Reading a nanobody interface on adenosylcobinamide kinase

The surface this nanobody covers on adenosylcobinamide kinase from Clostridia is made mostly of helices and loops, with aromatic and aliphatic side chains lying among polar ones. The structures and binding effects described here are model predictions, and experiments might show something different.

The target sequence is: MITLVTGGSGSGKSAYAESLLYSCEGIRYYIATMQIYDAEGEKKVERHRKLRAGKGFLTIESPMNVGKIQFVCAGESGQAQYRQEAERKGQCSSEKKSALLECMSNLTANEMFTKDGMKSEEEVVEKIVSEIQTLSQKLDNLVIVTNNVFEDGVIYDAGTMEYLRALGRINAALAHLADRVAEVVVGIPVELKG

The starting nanobody is: QVQLQESGGGLVQPGGSLRLSCSASGSISNILKMGWYRQALGKQRELVANIINGVFINYIDSVKGRFTISRDNAKNMVYLQMNSLKPEDTAVYFCNAIQLDSSGSGRFQNYWGQGTQVTVSS

Modelled complex:
Amino acid sequence: MITLVTGGSGSGKSAYAESLLYSCEGIRYYIATMQIYDAEGEKKVERHRKLRAGKGFLTIESPMNVGKIQFVCAGESGQAQYRQEAERKGQCSSEKKSALLECMSNLTANEMFTKDGMKSEEEVVEKIVSEIQTLSQKLDNLVIVTNNVFEDGVIYDAGTMEYLRALGRINAALAHLADRVAEVVVGIPVELKG
Amino acid sequence: QVQLQESGGGLVQPGGSLRLSCSASGSISNILKMGWYRQALGKQRELVANIINGVFINYIDSVKGRFTISRDNAKNMVYLQMNSLKPEDTAVYFCNAIQLDSSGSGRFQNYWGQGTQVTVSS
């Protein structure tokens, strides 16, 4: 099951997205897509990791390539108990797995703008949508946090315009794939699909 | 809100050098792009150089090999080292930033500094 959650920063979309997973059985993962560039970014990531752990989430840092994430199976004592043996055999416990991916805006930027160059709008859209489908097959529930893309009439440089188009196309494609779509406005979730 | 402050402009002879600095302050998380634009008298504002996602650098052709953009992430500074300056480089130089998801509106925000004058003349 895929749920897409959109809204602005500070809208309450993160709290709402987290709340969708509290009723899910099994392990809760948090897929963090922010890249760490400096010591201030490291402090922000560590603060958020501690907050999420207090809510029962296991954090996975995945700035890109989210389709390659491998989930450890739950065990008697924690996440690592079945790490290599179960994964090699393709055997995991029947325990359910859920994840919150936050956020698509960072993931899209990370996939598009790399030290090796810029990827095209088409490549990024195809890769991310395909990888979300792959990721969702490994999970019982996937909640994805994204941002709306609004046209404001401003002409940006070509790279920025390509990014905005890519994010808009990814959001549209994910809205079609998702079983549920919600927008959070001033702390109030508005279900758009479901 | 992000505040951008430029410095380092001035008067220089042809062939000279200047280093422009831009500091970003305020709510500076999730900045997608920082860069420099310039506007010469009677002309439209044009891109000079930018850094996208902290790693992807662009220059306009007329400054390639002469200008170098760099970023100090720890200080939230972006720099433009301008070498081999020509009279055609005379303009007001503006710092620019684009921020992702900086408010409750779900919009991308576009910020500009006030500009710093660069004048290249003998």

Residues are numbered sequentially along each chain, not by an antibody scheme. Every substitution is in the binder, whose binding loops are CDR1, CDR2 and CDR3. Each mutant is built on the best design so far and compared with it.

What does p.Phe56Tyr/p.Ser103Asp do to the starting design? Predicted affinity rises, and both substitutions are carried forward. In CDR2, Tyr56 adds a hydroxyl to the ring and keeps the packing against target Phe113, Gly117 and Met118. In CDR3, Asp103 loses serine's backbone hydrogen bond with target Ser9 and finds no lasting partner. These contacts do not explain the gain, and neither substitution can be credited alone.

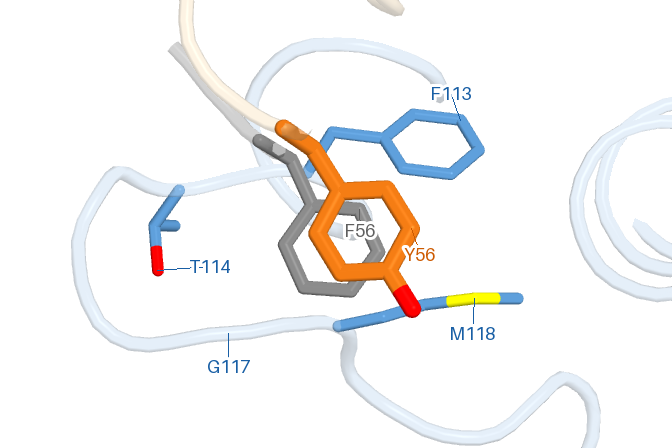
Binder p.Phe56Tyr, with the old side chain gray, the new one orange, and target Phe113, Thr114, Gly117 and Met118 blue. Each close-up shows one of several predicted models, with close polar atoms joined by dashes; a bond that most other predictions lack is treated as absent in the text.

How does p.Ser29Gly/p.Ser102Asp compare? It scores about level with the best design so far and is set aside. Position 29 in CDR1 only grazes target Lys44 either way, and position 102 in CDR3 stays without a stable contact. Binder Val55 gains packing against target Tyr37, and binder Asn73 a hydrogen bond to target Asp38, with no evident benefit.

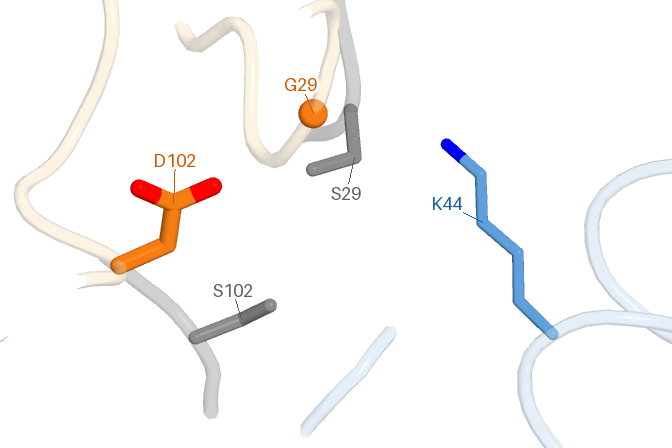
Binder p.Ser29Gly/p.Ser102Asp with target Lys44, the old binder overlaid on the new pose.

What if p.Gly106Pro puts a rigid residue into CDR3? Predicted binding is essentially unchanged, so glycine stays. Glycine brushes target Gly8, Ser9 and Lys13, whereas proline rests against target Phe150. The loop appears to tolerate the constraint without profiting from it.

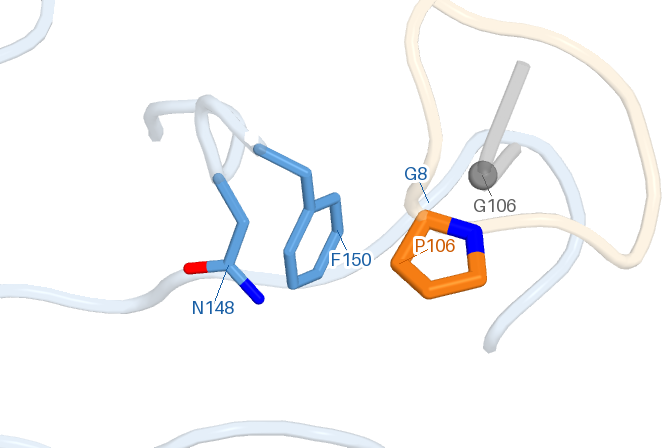
Binder p.Gly106Pro with target Gly8, Asn148 and Phe150.

What follows from p.Leu32Arg/p.Ile52Thr, spanning CDR1 and CDR2? Predicted affinity falls sharply. Leu32 packs against target Tyr163 and Ile52 against target Phe113, but the mutant cannot be placed reliably, so its contacts are unknown. Charged and polar replacements plausibly suit these aromatic partners poorly, though their separate effects are unresolved.

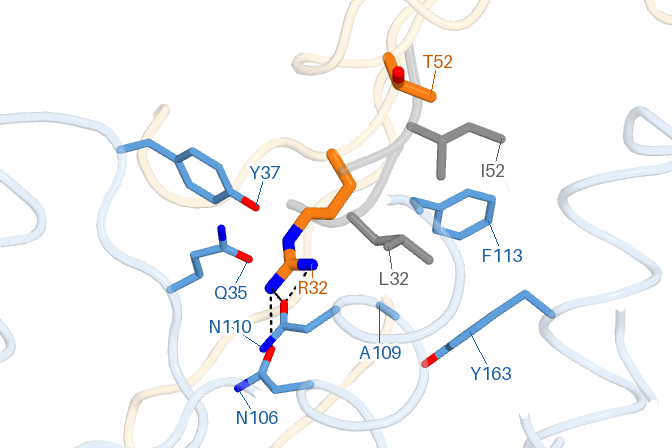
Binder p.Leu32Arg/p.Ile52Thr with target residues including Phe113 and Tyr163.

Does p.Asp101Gln/p.Gln109Ala in CDR3 make a difference? By the score it is about equal, and it is not kept. Asp101 forms a salt bridge with target Lys13 and packs against target Asn147, while the neutral glutamine only skims target Ser9 and Asn147. Binder position 109 has no consistent partner in either form. The salt bridge therefore seems dispensable here.

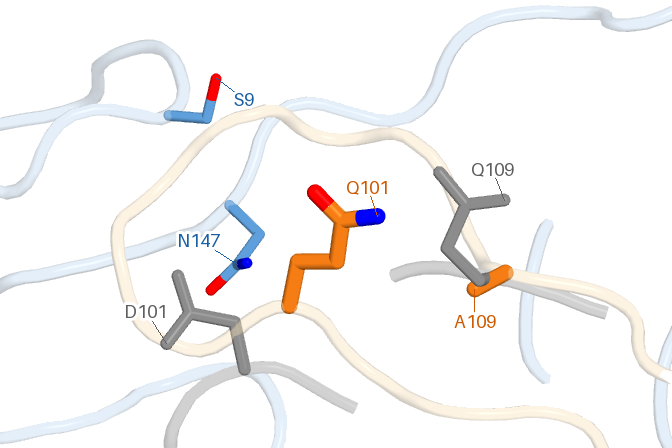
Binder p.Asp101Gln/p.Gln109Ala with target Ser9 and Asn147.

What happens when p.Tyr56Val swaps a ring for a short, branched side chain? The mutant is expected to be a weaker binder. Valine still meets target Phe113 and Gly117 but loses Met118, suggesting that contact with this methionine is a useful part of CDR2's hold on the target loop.

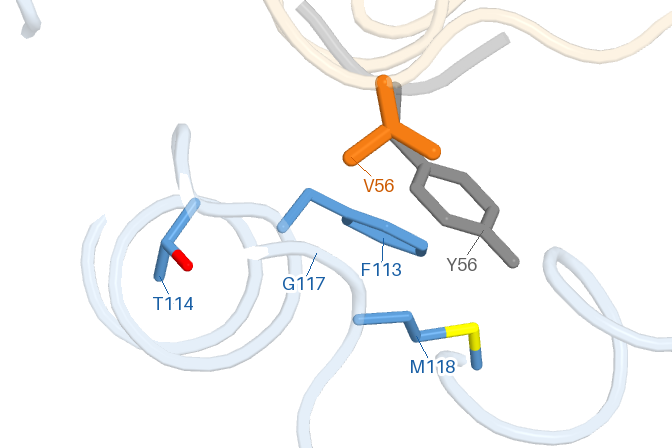
Binder p.Tyr56Val with target Phe113, Gly117 and Met118.

How do the two arginines of p.Tyr56Arg/p.Asp101Arg fare? This mutant scores far below the best design so far, and no dependable pose emerges. One arginine replaces the ring lying against target Phe113, Gly117 and Met118, and the other reverses the charge facing target Lys13. Disrupted packing and charge repulsion are both possible causes.

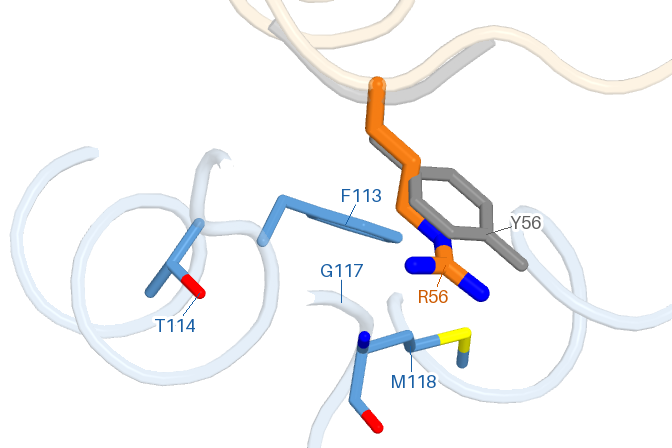
Binder p.Tyr56Arg overlaid on the earlier design's pose, with target Phe113, Gly117 and Met118.

What does p.Leu32Lys do on its own? Predicted binding is weaker. Lysine trades leucine's packing against target Tyr163 for a hydrogen bond to target Asn106, and the pose shifts. Binder Leu100 moves from target Tyr163 to Asn147, binder Asp101 leaves target Lys13 for Gly8 and Ser9, and binder Asn53 loses its hydrogen bond to the target Phe113 backbone. The new contacts apparently cannot replace nonpolar cover on Tyr163.

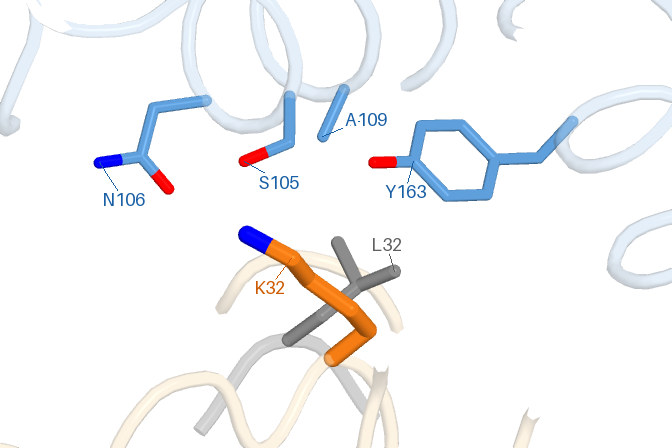
Binder p.Leu32Lys with target Asn106 and Tyr163.

And p.Leu100His/p.Asp101Ile, at neighbouring CDR3 positions? It is far inferior by the score. The binder repositions, and His100 gives up leucine's contact with target Tyr163, instead packing against target Asn147 and hydrogen bonding to it and to the Asn148 backbone. Ile101 keeps none of aspartate's contacts. Since glutamine is tolerated at 101, the lost salt bridge alone is an unlikely cause; polarity at 100 or a nonpolar residue at 101 may matter more.

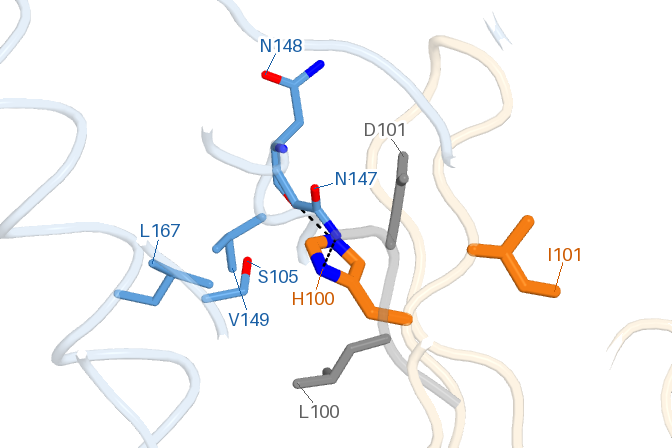
Binder p.Leu100His/p.Asp101Ile with target Asn147, Asn148 and Val149.

What comes of adding a side chain with p.Gly104His? Predicted affinity holds about steady, and the substitution is not adopted. Neither residue engages the target consistently, so this CDR3 position probably has room to spare.

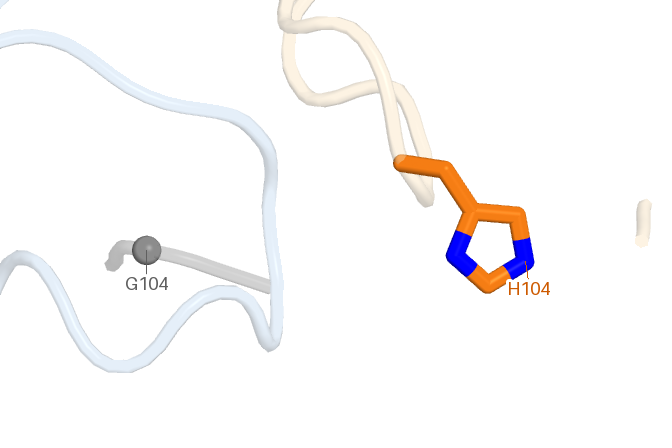
Binder p.Gly104His, with no target residue near enough to draw.

Where does p.Ser102Gln/p.Gly106Lys stand? It scores below the best design so far. Previously unengaged, position 102 gains a backbone hydrogen bond with target Ser9, and Lys106 exchanges glycine's glancing contacts for packing against target Phe150. Binder Ile52 also reaches target Gly159, while binder Asn53 loses its bond to the target Phe113 backbone. With more contacts gained than lost, the decline has no clear explanation.

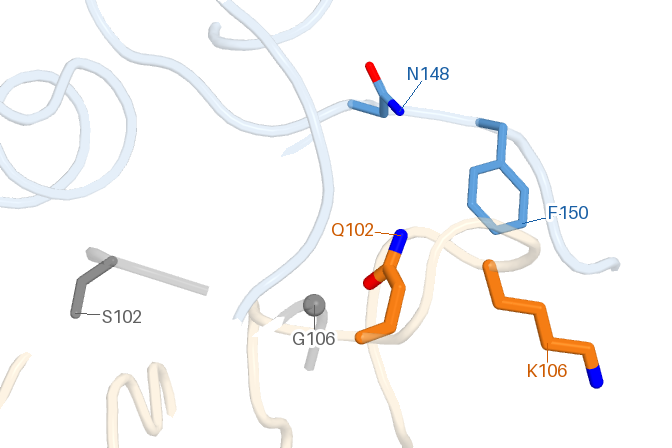
Binder p.Ser102Gln/p.Gly106Lys with target Asn148 and Phe150.

What about the larger side chains of p.Leu32Tyr/p.Gly106Arg? Predicted affinity falls. Tyr32 retains target Tyr163, adds packing against target Phe113 and Thr160, and hydrogen bonds to that threonine. Arg106 scarcely reaches target Ser9, and binder Asn110 parts from target Tyr156. Either substitution could be responsible, although both mutants with a positive residue at 106 decline, perhaps because target Lys13 is nearby.

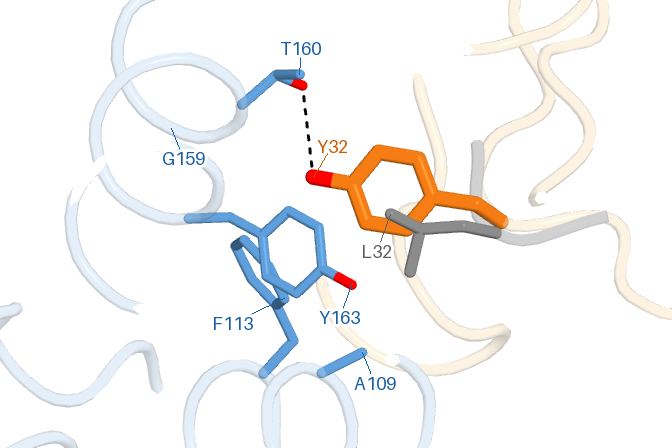
Binder p.Leu32Tyr with target Phe113, Thr160 and Tyr163.

How does the design respond to p.Tyr56Ile/p.Arg107Gln? A weaker binder is expected. Like valine, Ile56 keeps target Phe113 and Gly117 but misses Met118. In CDR3, an unengaged arginine becomes a glutamine that lightly touches target Phe150. The parallel with valine points to position 56, without excluding an effect from 107.

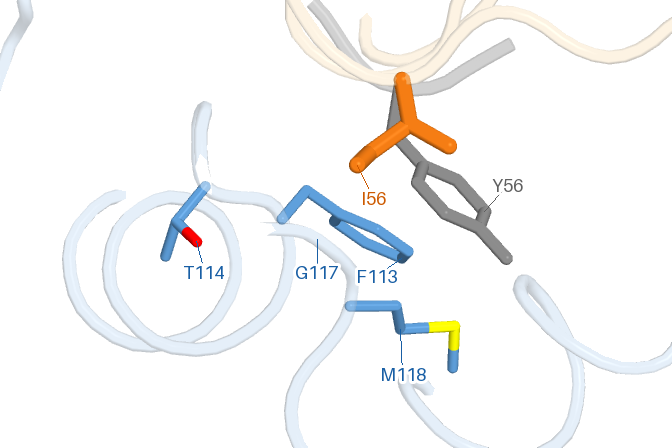
Binder p.Tyr56Ile with target Phe113, Gly117 and Met118.

What if p.Asn53Gly removes a CDR2 side chain? The result is inferior by the score. The backbone hydrogen bond to target Tyr37 survives, but glycine loses the packing against target Ala109 and Phe113 and the hydrogen bonds to target Asn110 and the Phe113 backbone. New packing of binder Val55 against Tyr37 does not appear to compensate for an amide that both fills space and bonds.

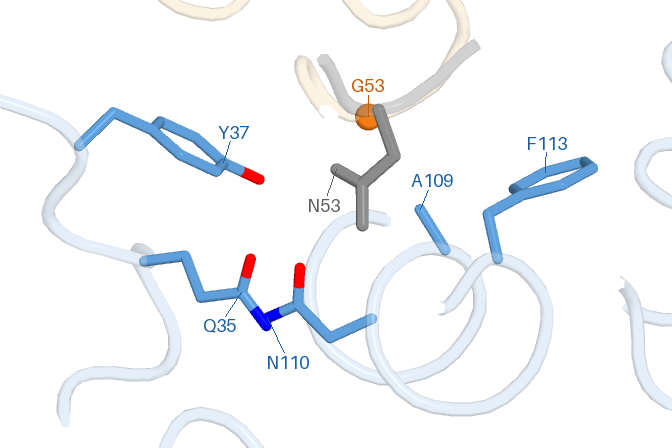
Binder p.Asn53Gly with target Tyr37, Ala109, Asn110 and Phe113.

What is the effect of p.Phe108Thr in CDR3? Predicted binding hardly moves, and the best design so far stands. Phenylalanine lies against target Tyr163, Leu164 and Leu167, while threonine makes only marginal contact with target Asp152, Tyr156 and Leu164. The ring may contribute less than its contacts suggest.

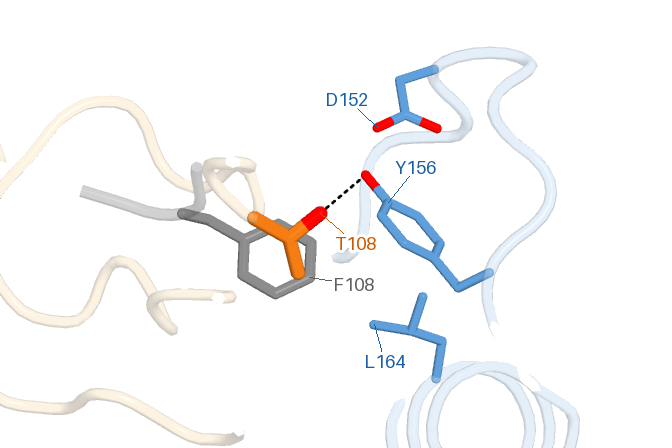
Binder p.Phe108Thr with target Asp152, Tyr156 and Leu164.

What happens when p.Ile52Phe/p.Phe108Ile adds a ring to CDR2 and takes one from CDR3? Predicted affinity rises greatly, and both substitutions are carried forward. Phe52 keeps target Phe113 and extends to Gly159 and Thr160, where glycine's lack of a side chain may leave room for a ring. Ile108 keeps target Leu164, releases Tyr163 and Leu167, and picks up Tyr156. As the pose shifts, binder Asp101 gains packing against target Gly8 and backbone hydrogen bonds with Ser9, while binder Asn53 loses its hold on target Phe113. A closer nonpolar fit is a reasonable inference, but the credit belongs to the pair.

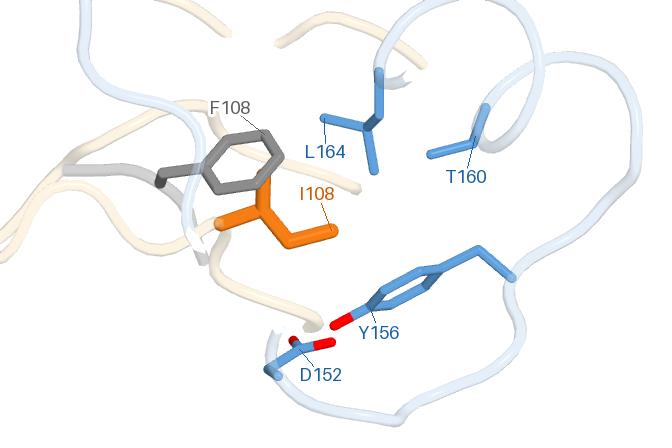
Binder p.Phe108Ile with target Tyr156, Thr160 and Leu164, the old binder overlaid on the new pose.

How does p.Leu100Phe fare in this setting? It scores above the best design so far and takes its place. Where leucine meets only target Tyr163, phenylalanine also reaches target Asn147, Val149, Leu164 and Leu167. The broad ring seems to fill this largely hydrophobic patch more completely. Binder Asn53 regains packing against target Phe113, and binder Asp101 adds hydrogen bonds to target Ser9 and Asn147. In exchange, binder Phe52, Ile98 and Asp101 lose packing against target Thr160, Tyr156 and Gly8, respectively.

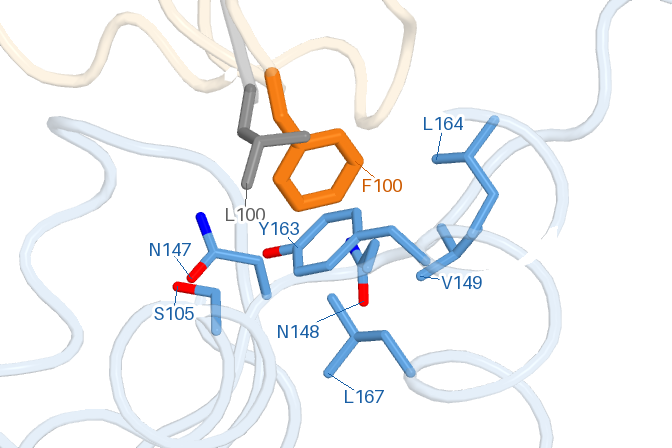
Binder p.Leu100Phe with target Asn147, Val149, Tyr163, Leu164 and Leu167.

What does the small, polar side chain of p.Tyr56Thr do? The mutant is expected to bind about equally well, so tyrosine stays. Threonine preserves packing against target Phe113, Gly117 and Met118 and adds a hydrogen bond to the target Thr114 backbone. Contact with Met118 may thus matter more than a ring, although the valine and isoleucine results come from an earlier design.

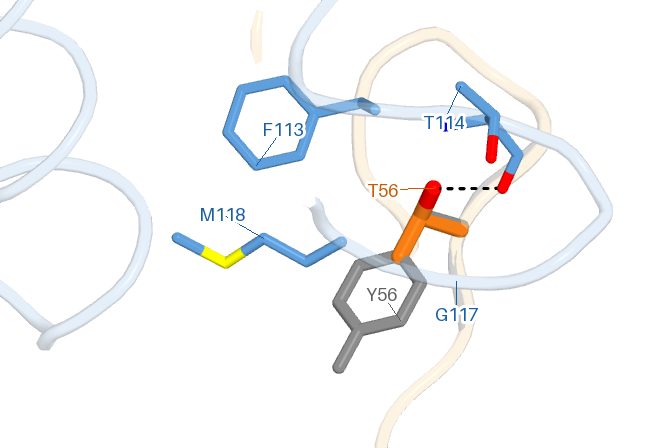
Binder p.Tyr56Thr with target Phe113, Thr114, Gly117 and Met118.

The best design overall carries p.Ile52Phe/p.Phe56Tyr/p.Leu100Phe/p.Ser103Asp/p.Phe108Ile. Its predicted binding is far stronger than that of the starting nanobody, and its interface is modelled with confidence.

Its sequence is: QVQLQESGGGLVQPGGSLRLSCSASGSISNILKMGWYRQALGKQRELVANIFNGVYINYIDSVKGRFTISRDNAKNMVYLQMNSLKPEDTAVYFCNAIQFDSDGSGRIQNYWGQGTQVTVSS

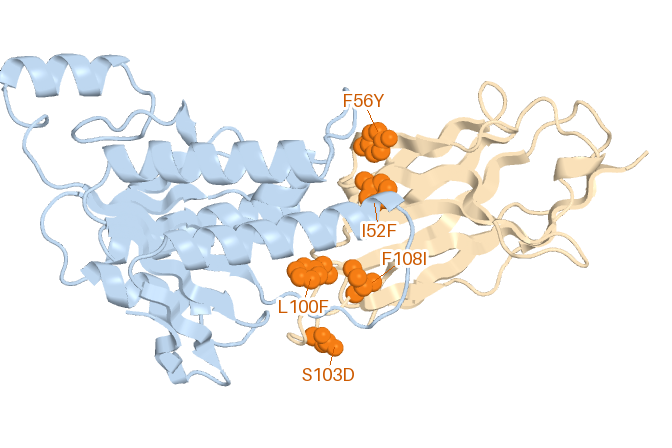
The whole final complex, with the target pale blue, the binder pale orange and the side chains that differ from the start as orange spheres.

The predictions favor a binder that covers target Phe113 and the helical patch of Tyr163, Leu164 and Leu167 with well-fitted nonpolar side chains: leucine at 32, phenylalanine at 100, and phenylalanine at 52 together with isoleucine at 108. They also favor asparagine at 53, bonded to target Asn110, and a residue at 56 that reaches target Met118, as tyrosine and threonine do. Around this core, binder Asp101 hydrogen bonds to target Ser9 and Asn147, and binder Lys33 forms a salt bridge with target Asp157 whose importance is untested.

The predictions disfavor lysine at binder position 32, glycine at 53 and valine at 56. Evidence from paired substitutions also cautions against arginine at 32, 56 or 101, threonine at 52, histidine at 100 beside isoleucine at 101, and positive charge at 106. The substitutions tried at loosely engaged positions such as 29, 102, 104 and 109 bring no predicted gain.